Mutating an antibody against a ficolin-2-like protein

The target, a ficolin-2-like protein from an animal, had this sequence: MVYPRDNLGGFLVFCDMDTDGGGWTVFQRRQDGTVDFYRGWADYKTGFPSNLNGEFWLGNDNLYRLAVQKVYRLRVDLEDVEGNTAYAAYDTFAISPESQNYKLHIGTYSGTAGDSLMLHDGKPFSTKDRDNDDRTYSCAQSHKGAWWYTSCHYSNLNGLYHLGTHGSFADGVIWYHWKGHNYSLKRTEMKIRPAP

The starting antibody Fv had these heavy-chain and light-chain variable domains: VH: QVQLLESGAVLARPGTSVKISCKASGFTFTNSWTHWVKQRPGQGLEWIGGNNPENGKTMYDPKFQGRVTITADTSTSTVFMELSSLRSEDTAVYYCARFDPYGNLYWGQGTLVTVSS VL: DIQMTQSPSSLSASVGDRVTITCKASQDLIYLDSWYQQKPEKAPKSLIYYTSYLVDGVPSRFSGSGSGTDYTLTISSLQPEDFATYYCLQDNYLPLTFGGGTKVEIK

Co-folded model of the target and the binder:
């Protein structure tokens, strides 16, 4: 249970106390394909499902309430179907409120997975029913996910759970600079921790 | 079945206006822009402009700015292009084009506009 | 605006030849939106989308590849119906921009 300083009450979070010294709040997990991530704006706003022990999205409102409190940093942990792991880290992380469509703000990249998120810096969030991307058609509908799409993406961690190589273009759980647009990852976690 | 059907050929005099149409079927009309492109005889394509029917946003190539108006009627799934102050170099085939959500590009059959005195 | 530079502007080839056409963008693209074919007095016909995916009904002798600024259309064994002009197109950023075309002529 986390209680932001905005006096709007608390909400449950999942904490990773093991990775890189611990203290991470997880806001996204993919691991088994049991949760449908091809959802609308309302679901991404509030979060889904209520159980944080499996796959989930914390909710853009909840994420905003956490991230606005302090300077946070972002870590993205990735695993392919063969068990190989990689990560990306960004020394700052924030999103704008819903009135600015949860626009992404990230800092300097480090890690082993390659930088598949900096393209999305400064971009608003899009869902299948709310198109804020840079294309003349819906990236969320084309790539079956929800993300800070541009024209369209180098990452798509909320995409379809294809699990490994897939023929459909770029609609899986994607981190382009690690495995390309046609490889869907087995496990992801997106997590934030206050900067030092 | 996806289809873009344009209106028929037009013969016009210099200085007048023409309005041509593009009716979409087999699409969700509001989920992508409709583009208009020009092709003069023996030449490649050039973009005129486009319209997002979801929100009415339009964009025009500067070469056509002030002479072109692109509009949409969502109730009939039809996009229109009106070109004014016609000149002889406006003699061309005009195509509408749209992407579907899967990135496929569809073309209308083309509308010949002939500008002669 | 993204400039699309296509080469060659024309080529002569025989039935059965392998044909390669290139398209260079003035800045990185995430993917190339289309390769299309056009014959005289006909509407354009889309061949490839997402850099390398065939439009339904397009023969497998057509293929696309590339990344960043450099993209290629290949016809592995040219057929009589393939003599046409070929263009690339990008919609990563408006305005839509087109390559200058490659006319493939019979030798």
């Amino acid at each position: 249970m986390v209680y932001p300083r905005d006096n709007l009450g608390g909400f449950l979070v999942f904490c990773d106390m093991d990775t890189d010294g611990g203290g991470w709040t997880v806001f996204q997990r993919r691991q088994d394909g049991t949760v449908d991530f091809y959802r609308g704006w309302a679901d991404y706003k509030t979060g889904f499902p209520s159980n944080l022990n499996g796959e989930f999205w914390l909710g853009n409102d909840n994420l905003y309430r956490l991230a606005v409190q302090k300077v946070y940093r972002l870590r993205v942990d990735l695993e392919d179907v063969e068990g190989n792991t990689a990560y990306a880290a960004y020394d700052t992380f924030a999103i704008s409120p819903e009135s600015q469509n949860y626009k992404l703000h990230i800092g300097t990249y480090s890690g082993t997975a390659g930088d598949s998120l900096m393209l999305h810096d400064g971009k608003p969030f899009s869902t299948k029913d709310r198109d804020n991307d840079d294309r003349t058609y819906s990236c969320a509908q084309s790539h079956k996910g929800a993300w800070w799409y541009t024209s369209c993406h180098y990452s798509n961690l909320n995409g379809l759970y294809h699990l490994g190589t897939h023929g459909s273009f770029a609609d899986g759980v994607i981190w382009y600079h690690w495995k390309g647009h046609n490889y869907s990852l087995k496990r992801t976690e997106m997590k934030i921790r206050p900067a030092p | 079945q996806v289809q873009l059907l344009e209106s028929g050929a037009v013969l016009a005099r210099p200085g007048t206006s023409v309005k041509i149409s593009c009716k979409a079927s087999g699409f969700t009309f509001t989920n992508s822009w409709t583009h208009w492109v020009k092709q003069r005889p023996g030449q490649g394509l050039e973009w005129i402009g486009g319209n997002n029917p979801e929100n009415g946003k339009t964009m025009y190539d500067p070469k056509f700015q002030g002479r072109v108006t692109i509009t949409a009627d969502t109730s009939t799934s039809t996009v229109f292009m009106e070109l004014s102050s016609l000149r002889s170099e406006d003699t061309a085939v005009y195509y509408c084009a749209r992407f579907d959500p899967y990135g496929n590009l569809y073309w209308g059959q083309g509308t010949l506009v002939t500008v002669s005195s | 605006d993204i400039q699309m530079t296509q080469s060659p502007s024309s080529l002569s080839a025989s039935v059965g030849d392998r044909v390669t056409i290139t398209c260079k963008a003035s800045q990185d693209l995430i993917y190339l939106d289309s390769w299309y074919q056009q014959k005289p007095e006909k509407a354009p016909k889309s061949l490839i989308y997402y850099t390398s995916y065939l439009v339904d009904g397009v023969p497998s002798r057509f293929s696309g590849s590339g990344s960043g600024t450099d993209y290629t259309l290949t016809i592995s064994s040219l057929q009589p119906e393939d003599f046409a002009t070929y263009y690339c197109l990008q919609d990563n950023y408006l305005p839509l921009t087109f390559g200058g075309g490659t006319k493939v002529e019979i030798k």

The site on the target consisted mostly of loops, which carried Asp134 to Tyr137, Thr150 to Tyr154, Gly167 to Phe169, His181 and Asn182. Helices contributed Leu119, Ser142, His143 and Tyr176. Residues are numbered sequentially along each chain, not by an antibody scheme.

Nothing here was measured: the structures were computed, and each effect on binding reflects how a prediction model judged the interface. Every design was made from, and compared with, the best one so far, called the template.

The first design combined heavy-chain S32I with light-chain Y31L. Ser32 had rested against the target's Tyr137, while Tyr31 had hydrogen-bonded to that residue and packed on Arg135 and Phe169. The pair was predicted to bind more weakly, and the model could not place it reliably. Leucine lacks tyrosine's ring and hydroxyl, a plausible cost, although the bulkier isoleucine may have contributed.

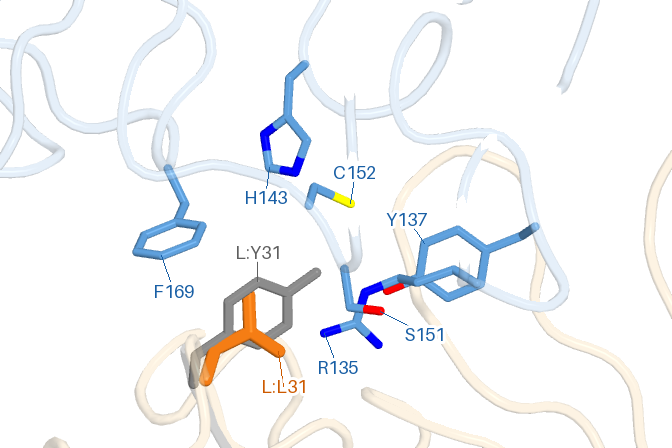
Light-chain Y31L near target Arg135, Tyr137 and Phe169, with the old side chain gray, the new one orange and target residues blue. In every panel, a dashed line is a polar contact in that particular model; the text follows the consensus of the predictions, so the two can differ.

Light-chain D33Y replaced an aspartate in CDR-L1 that formed a salt bridge with the target's Arg135. The result was a predicted loss, with no dependable structure. A large, neutral tyrosine probably could not stand in for a compact negative charge beside the arginine.

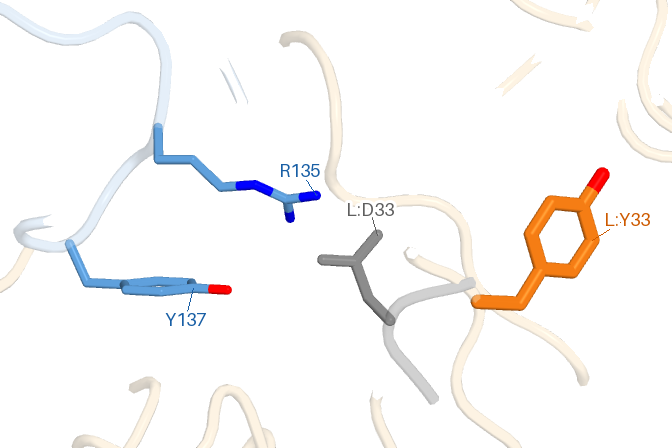
Light-chain D33Y, laid onto the earlier design's pose, beside target Arg135 and Tyr137.

Light-chain D91N and N92S changed neighbors in CDR-L3. Asp91 had made a backbone hydrogen bond with the target's Arg135 and had both bonded to and packed on Thr136, while Asn92 had a backbone bond with Ser151. This design was predicted to bind more tightly and became the template. The hydrogen bonds survived, and Ser92 added one to Arg135. Light-chain Tyr31 also bonded to Arg135, and light-chain Asp28 engaged the target's Tyr154. A richer polar network may explain the gain, though neither mutation was tested alone.

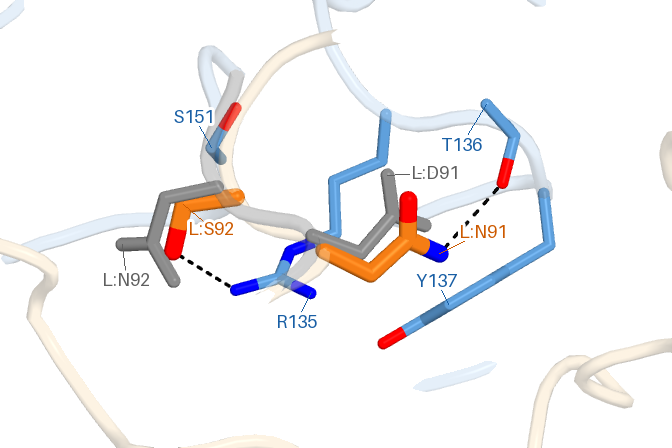
Light-chain D91N and N92S with target Arg135, Thr136, Tyr137 and Ser151.

Heavy-chain S32N came with light-chain Y93S. Ser32 had lain against the target's Tyr137, and Tyr93 against Asp134 and Ser151. Predicted binding was essentially unchanged, so the template stayed. Both new residues only grazed the target. Light-chain Ile30 picked up the target's His153, but heavy-chain Trp33 and light-chain Ser92 lost bonds to Thr136 and Arg135 respectively, so the effects may have balanced.

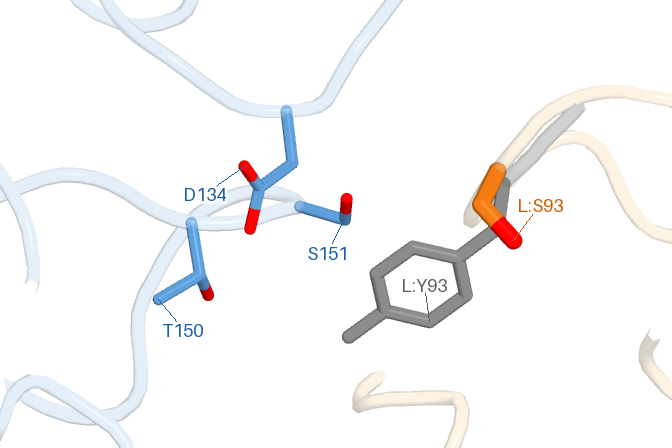
Light-chain Y93S near target Asp134, Thr150 and Ser151.

Light-chain Y53H altered a CDR-L2 tyrosine that packed on the target's Gly167 and Phe169 and hydrogen-bonded to their backbone and to Asn182. This single mutation brought a large predicted loss, and the complex could not be modelled with confidence. Histidine is also aromatic and polar, but it is shorter and probably could not reach the same partners.

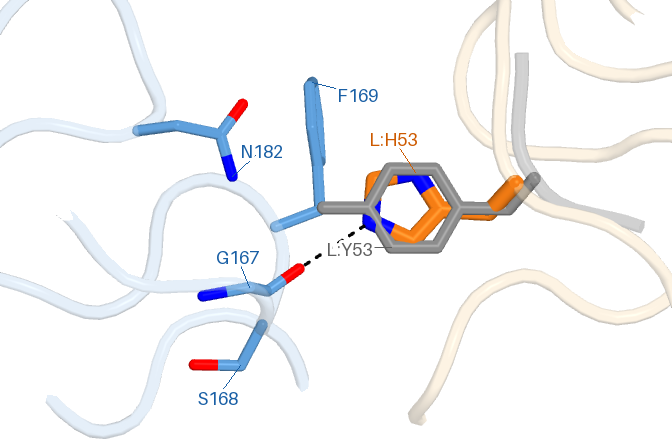
Light-chain Y53H beside target Gly167, Ser168, Phe169 and Asn182.

Heavy-chain F99N and light-chain Y50H replaced rings that packed on the target's Tyr137 and Phe169 respectively. The model predicted weaker binding. Asn99 still touched Tyr137 and bonded to Thr136, and His50 still met Phe169. New contacts appeared elsewhere, including one from heavy-chain Thr30 to the target's Gln141, but light-chain Asp28 let go of Tyr154. The extra hydrogen bonds apparently did not make up for having smaller, more polar side chains against the target's rings.

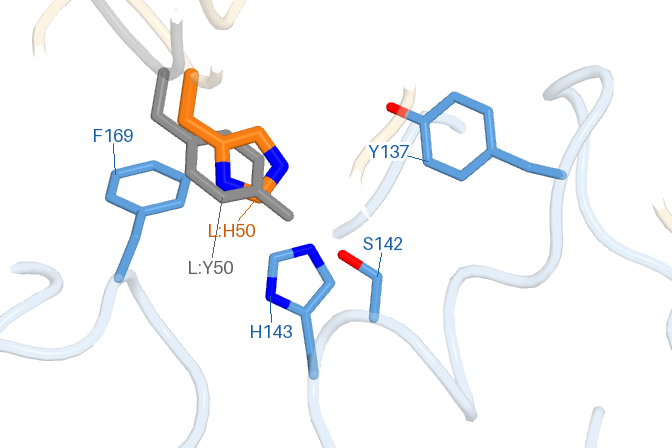
Light-chain Y50H with target Tyr137, Ser142, His143 and Phe169.

The next design paired heavy-chain S32K, at the contact with the target's Tyr137, with light-chain Y53V, at the tyrosine that held Gly167, Phe169 and Asn182. It was predicted to bind much more weakly, and its placement was uncertain. Valine cannot form side-chain hydrogen bonds, which could be explanation enough, leaving the lysine's effect unknown.

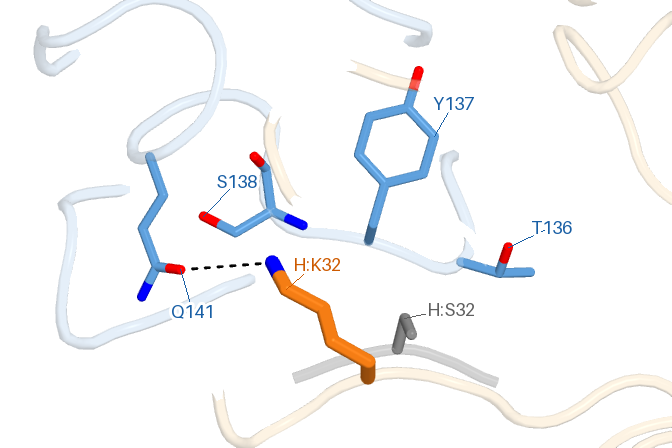
Heavy-chain S32K near target Thr136, Tyr137, Ser138 and Gln141.

Light-chain Y31S and Y53K exchanged two tyrosines that both leaned on the target's Phe169. Tyr31 also bonded to Arg135 and Tyr137, and Tyr53 to Asn182 and the nearby backbone. Predicted binding fell sharply, and no trustworthy complex emerged. Neither a short serine nor a flexible lysine offers a flat ring, so Phe169 probably lost much of its cover.

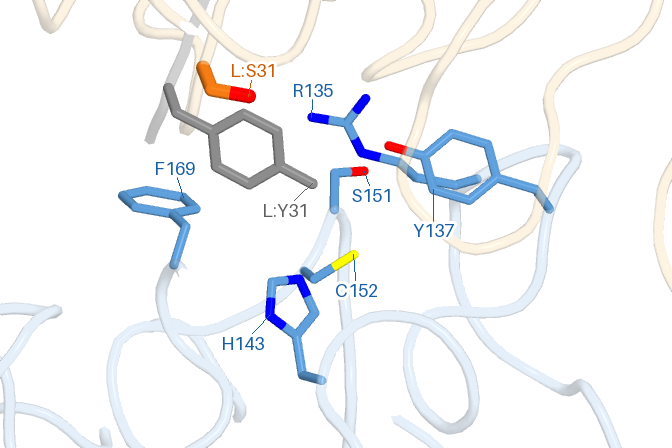
Light-chain Y31S among target Arg135, Tyr137, His143 and Phe169.

Heavy-chain Y102H changed a CDR-H3 residue that only brushed the target's Gln141, Ser142 and Lys144. It made no clear difference to predicted binding and was not kept. The histidine stayed just as loosely associated with Ser142 and Lys144, suggesting that this position bore little of the load.

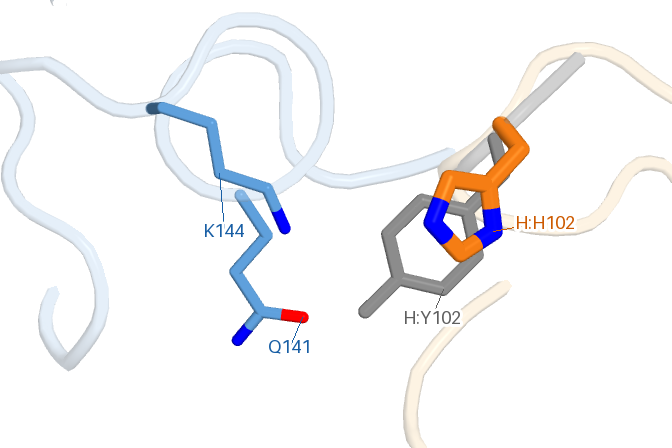
Heavy-chain Y102H near target Gln141 and Lys144.

Heavy-chain S32F was combined with light-chain N91E. Ser32 had touched the target's Tyr137, and Asn91 had bonded to Arg135 and Thr136. A large predicted loss followed, without a credible binding arrangement. Glutamate might seem suited to a nearby arginine, but it is longer than the aspartate and asparagine that had fitted here. Either it or the phenylalanine could have crowded the target's loop.

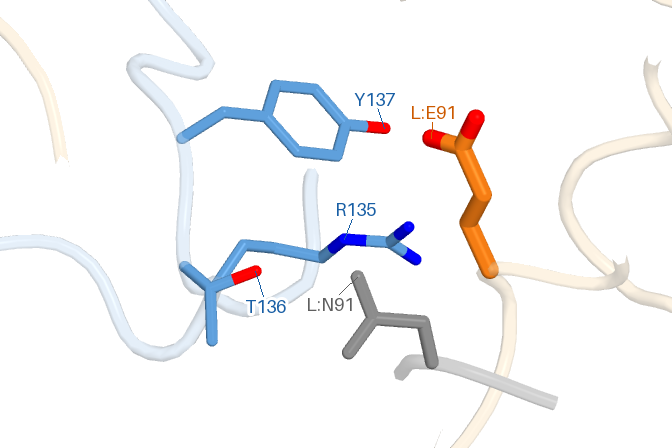
Light-chain N91E beside target Arg135, Thr136 and Tyr137.

Light-chain Y53S and N91W touched separate parts of the site: Tyr53 held the target's Gly167, Phe169 and Asn182, while Asn91 held Arg135 and Thr136. Binding was predicted to be far weaker, and the model settled on no reliable structure. Serine was probably too short to do the tyrosine's work, and tryptophan may have been too large for its position, but the two effects could not be separated.

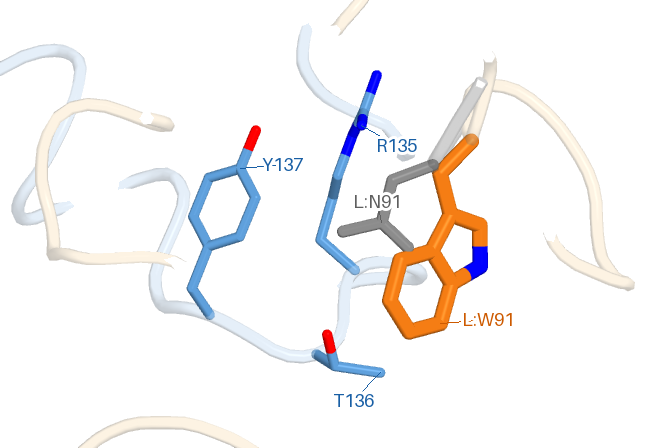
Light-chain N91W beside target Arg135, Thr136 and Tyr137.

Heavy-chain F99Y added a hydroxyl to the CDR-H3 ring that packed on the target's Tyr137. That alone produced a large predicted loss and left the complex poorly defined. With no new contacts to inspect, the cause was uncertain. There may have been no room for the hydroxyl, which would fit with the smaller asparagine having been modelled in place here.

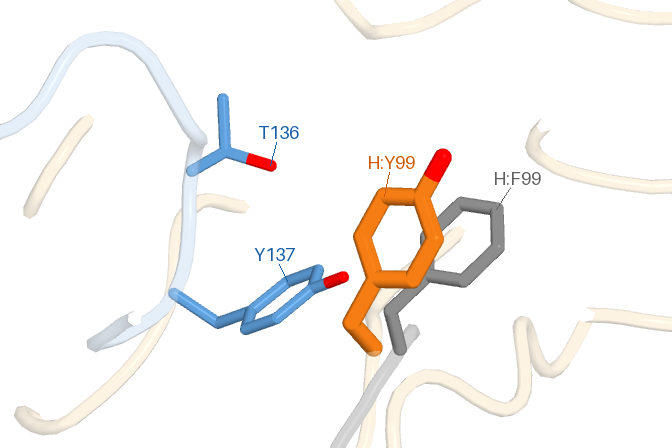
Heavy-chain F99Y with target Thr136 and Tyr137.

Heavy-chain G103D put a side chain on a CDR-H3 glycine that had no consistent contact with the target. It gave a predicted gain and became the new template. Asp103 formed a salt bridge with the target's Arg135 and a hydrogen bond with Tyr137. Heavy-chain Tyr102 also bonded to Lys144, while heavy-chain His35 stopped packing on Thr136. The carboxylate probably helped by supplying a further partner for the polar groups of this target loop.

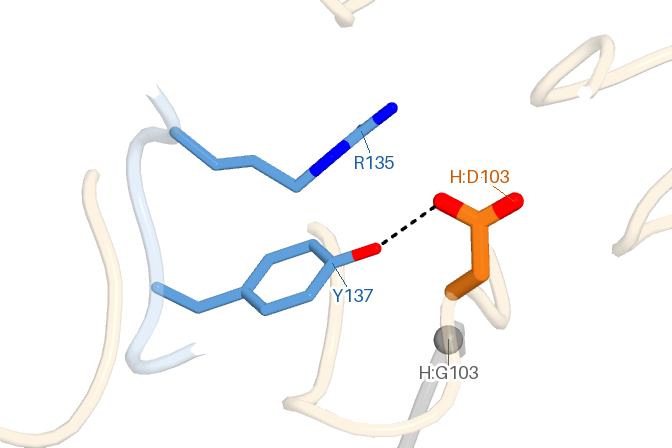
Heavy-chain G103D with target Arg135 and Tyr137.

Heavy-chain Y102N was joined by light-chain Y93S. In the template, Tyr102 bonded to the target's Lys144, and Tyr93 packed on Asp134 and Ser151. The design was predicted to bind more tightly, and both mutations were carried forward. Neither new residue kept a lasting contact, and light-chain Ser92 lost its bond to Arg135, so the contacts did not explain the gain. Together with the earlier neutral results at these positions, it suggested that both tyrosines were dispensable.

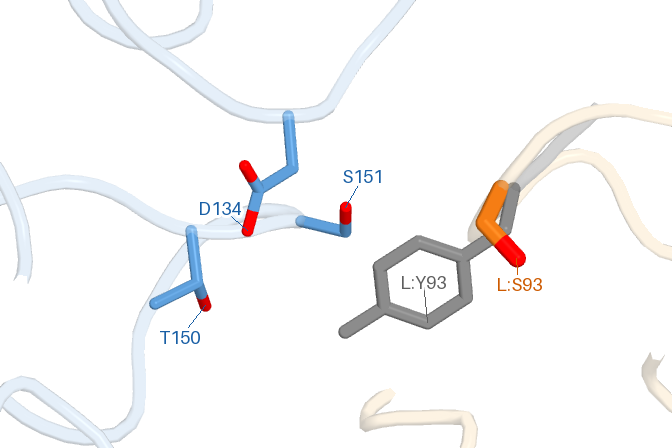
Light-chain Y93S near target Asp134, Thr150 and Ser151.

Light-chain I30T and Y50F changed an isoleucine nestled among the target's Leu119, Ser151, His153 and Tyr154, and a tyrosine lying on His143 and Phe169. The outcome was a predicted loss, and the template was retained. Phe50 preserved its packing, whereas Thr30 kept only Tyr154. The smaller, more polar threonine was therefore the likelier cause, although it was not tested separately.

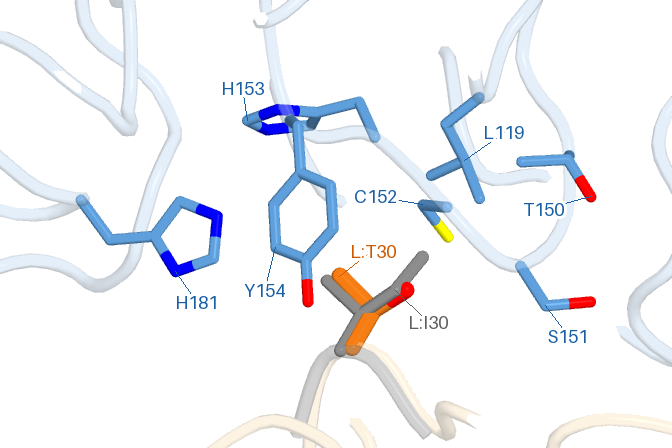
Light-chain I30T among target Leu119, Ser151, His153 and Tyr154.

The best design overall carried heavy-chain Y102N and G103D with light-chain D91N, N92S and Y93S. It was predicted to bind much more tightly than the starting antibody, with a confidently modelled interface. In this structure, heavy-chain Asp103 bonded to and packed on the target's Tyr137, but its salt bridge to Arg135 was no longer seen.

Its sequence was: VH: QVQLLESGAVLARPGTSVKISCKASGFTFTNSWTHWVKQRPGQGLEWIGGNNPENGKTMYDPKFQGRVTITADTSTSTVFMELSSLRSEDTAVYYCARFDPNDNLYWGQGTLVTVSS VL: DIQMTQSPSSLSASVGDRVTITCKASQDLIYLDSWYQQKPEKAPKSLIYYTSYLVDGVPSRFSGSGSGTDYTLTISSLQPEDFATYYCLQNSSLPLTFGGGTKVEIK

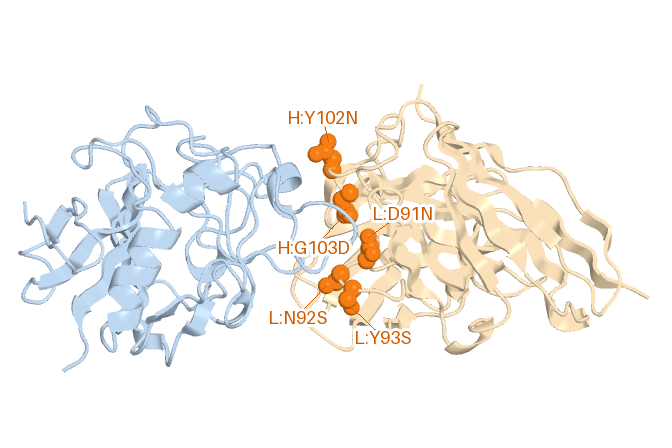
The whole final complex, with the target pale blue, the binder pale orange and side chains that differ from the start as orange spheres.

Taken together, the predictions favored short polar or acidic side chains around the target's Arg135, Thr136 and Tyr137: light-chain Asp33, Asn91 and Ser92, and heavy-chain Asp103. They favored phenylalanine at heavy-chain 99 against Tyr137, and a small residue at heavy-chain 32, next to Trp33 and its hold on Thr136. The target's Phe169 was best served by aromatic rings at light-chain 31, 50 and 53, with tyrosine at 31 and 53 supplying hydrogen bonds as well. The patch around Leu119 and Tyr154 appeared to suit a hydrophobic isoleucine at light-chain 30, while heavy-chain 102 and light-chain 93 did not need large side chains.

The predictions argued most directly against replacing light-chain Tyr53 or Asp33 and against adding a hydroxyl to heavy-chain Phe99. More tentatively, since these mutations came in pairs, they disfavored removing the ring at light-chain 31, shrinking light-chain 30, or adding bulk at light-chain 91 or heavy-chain 32.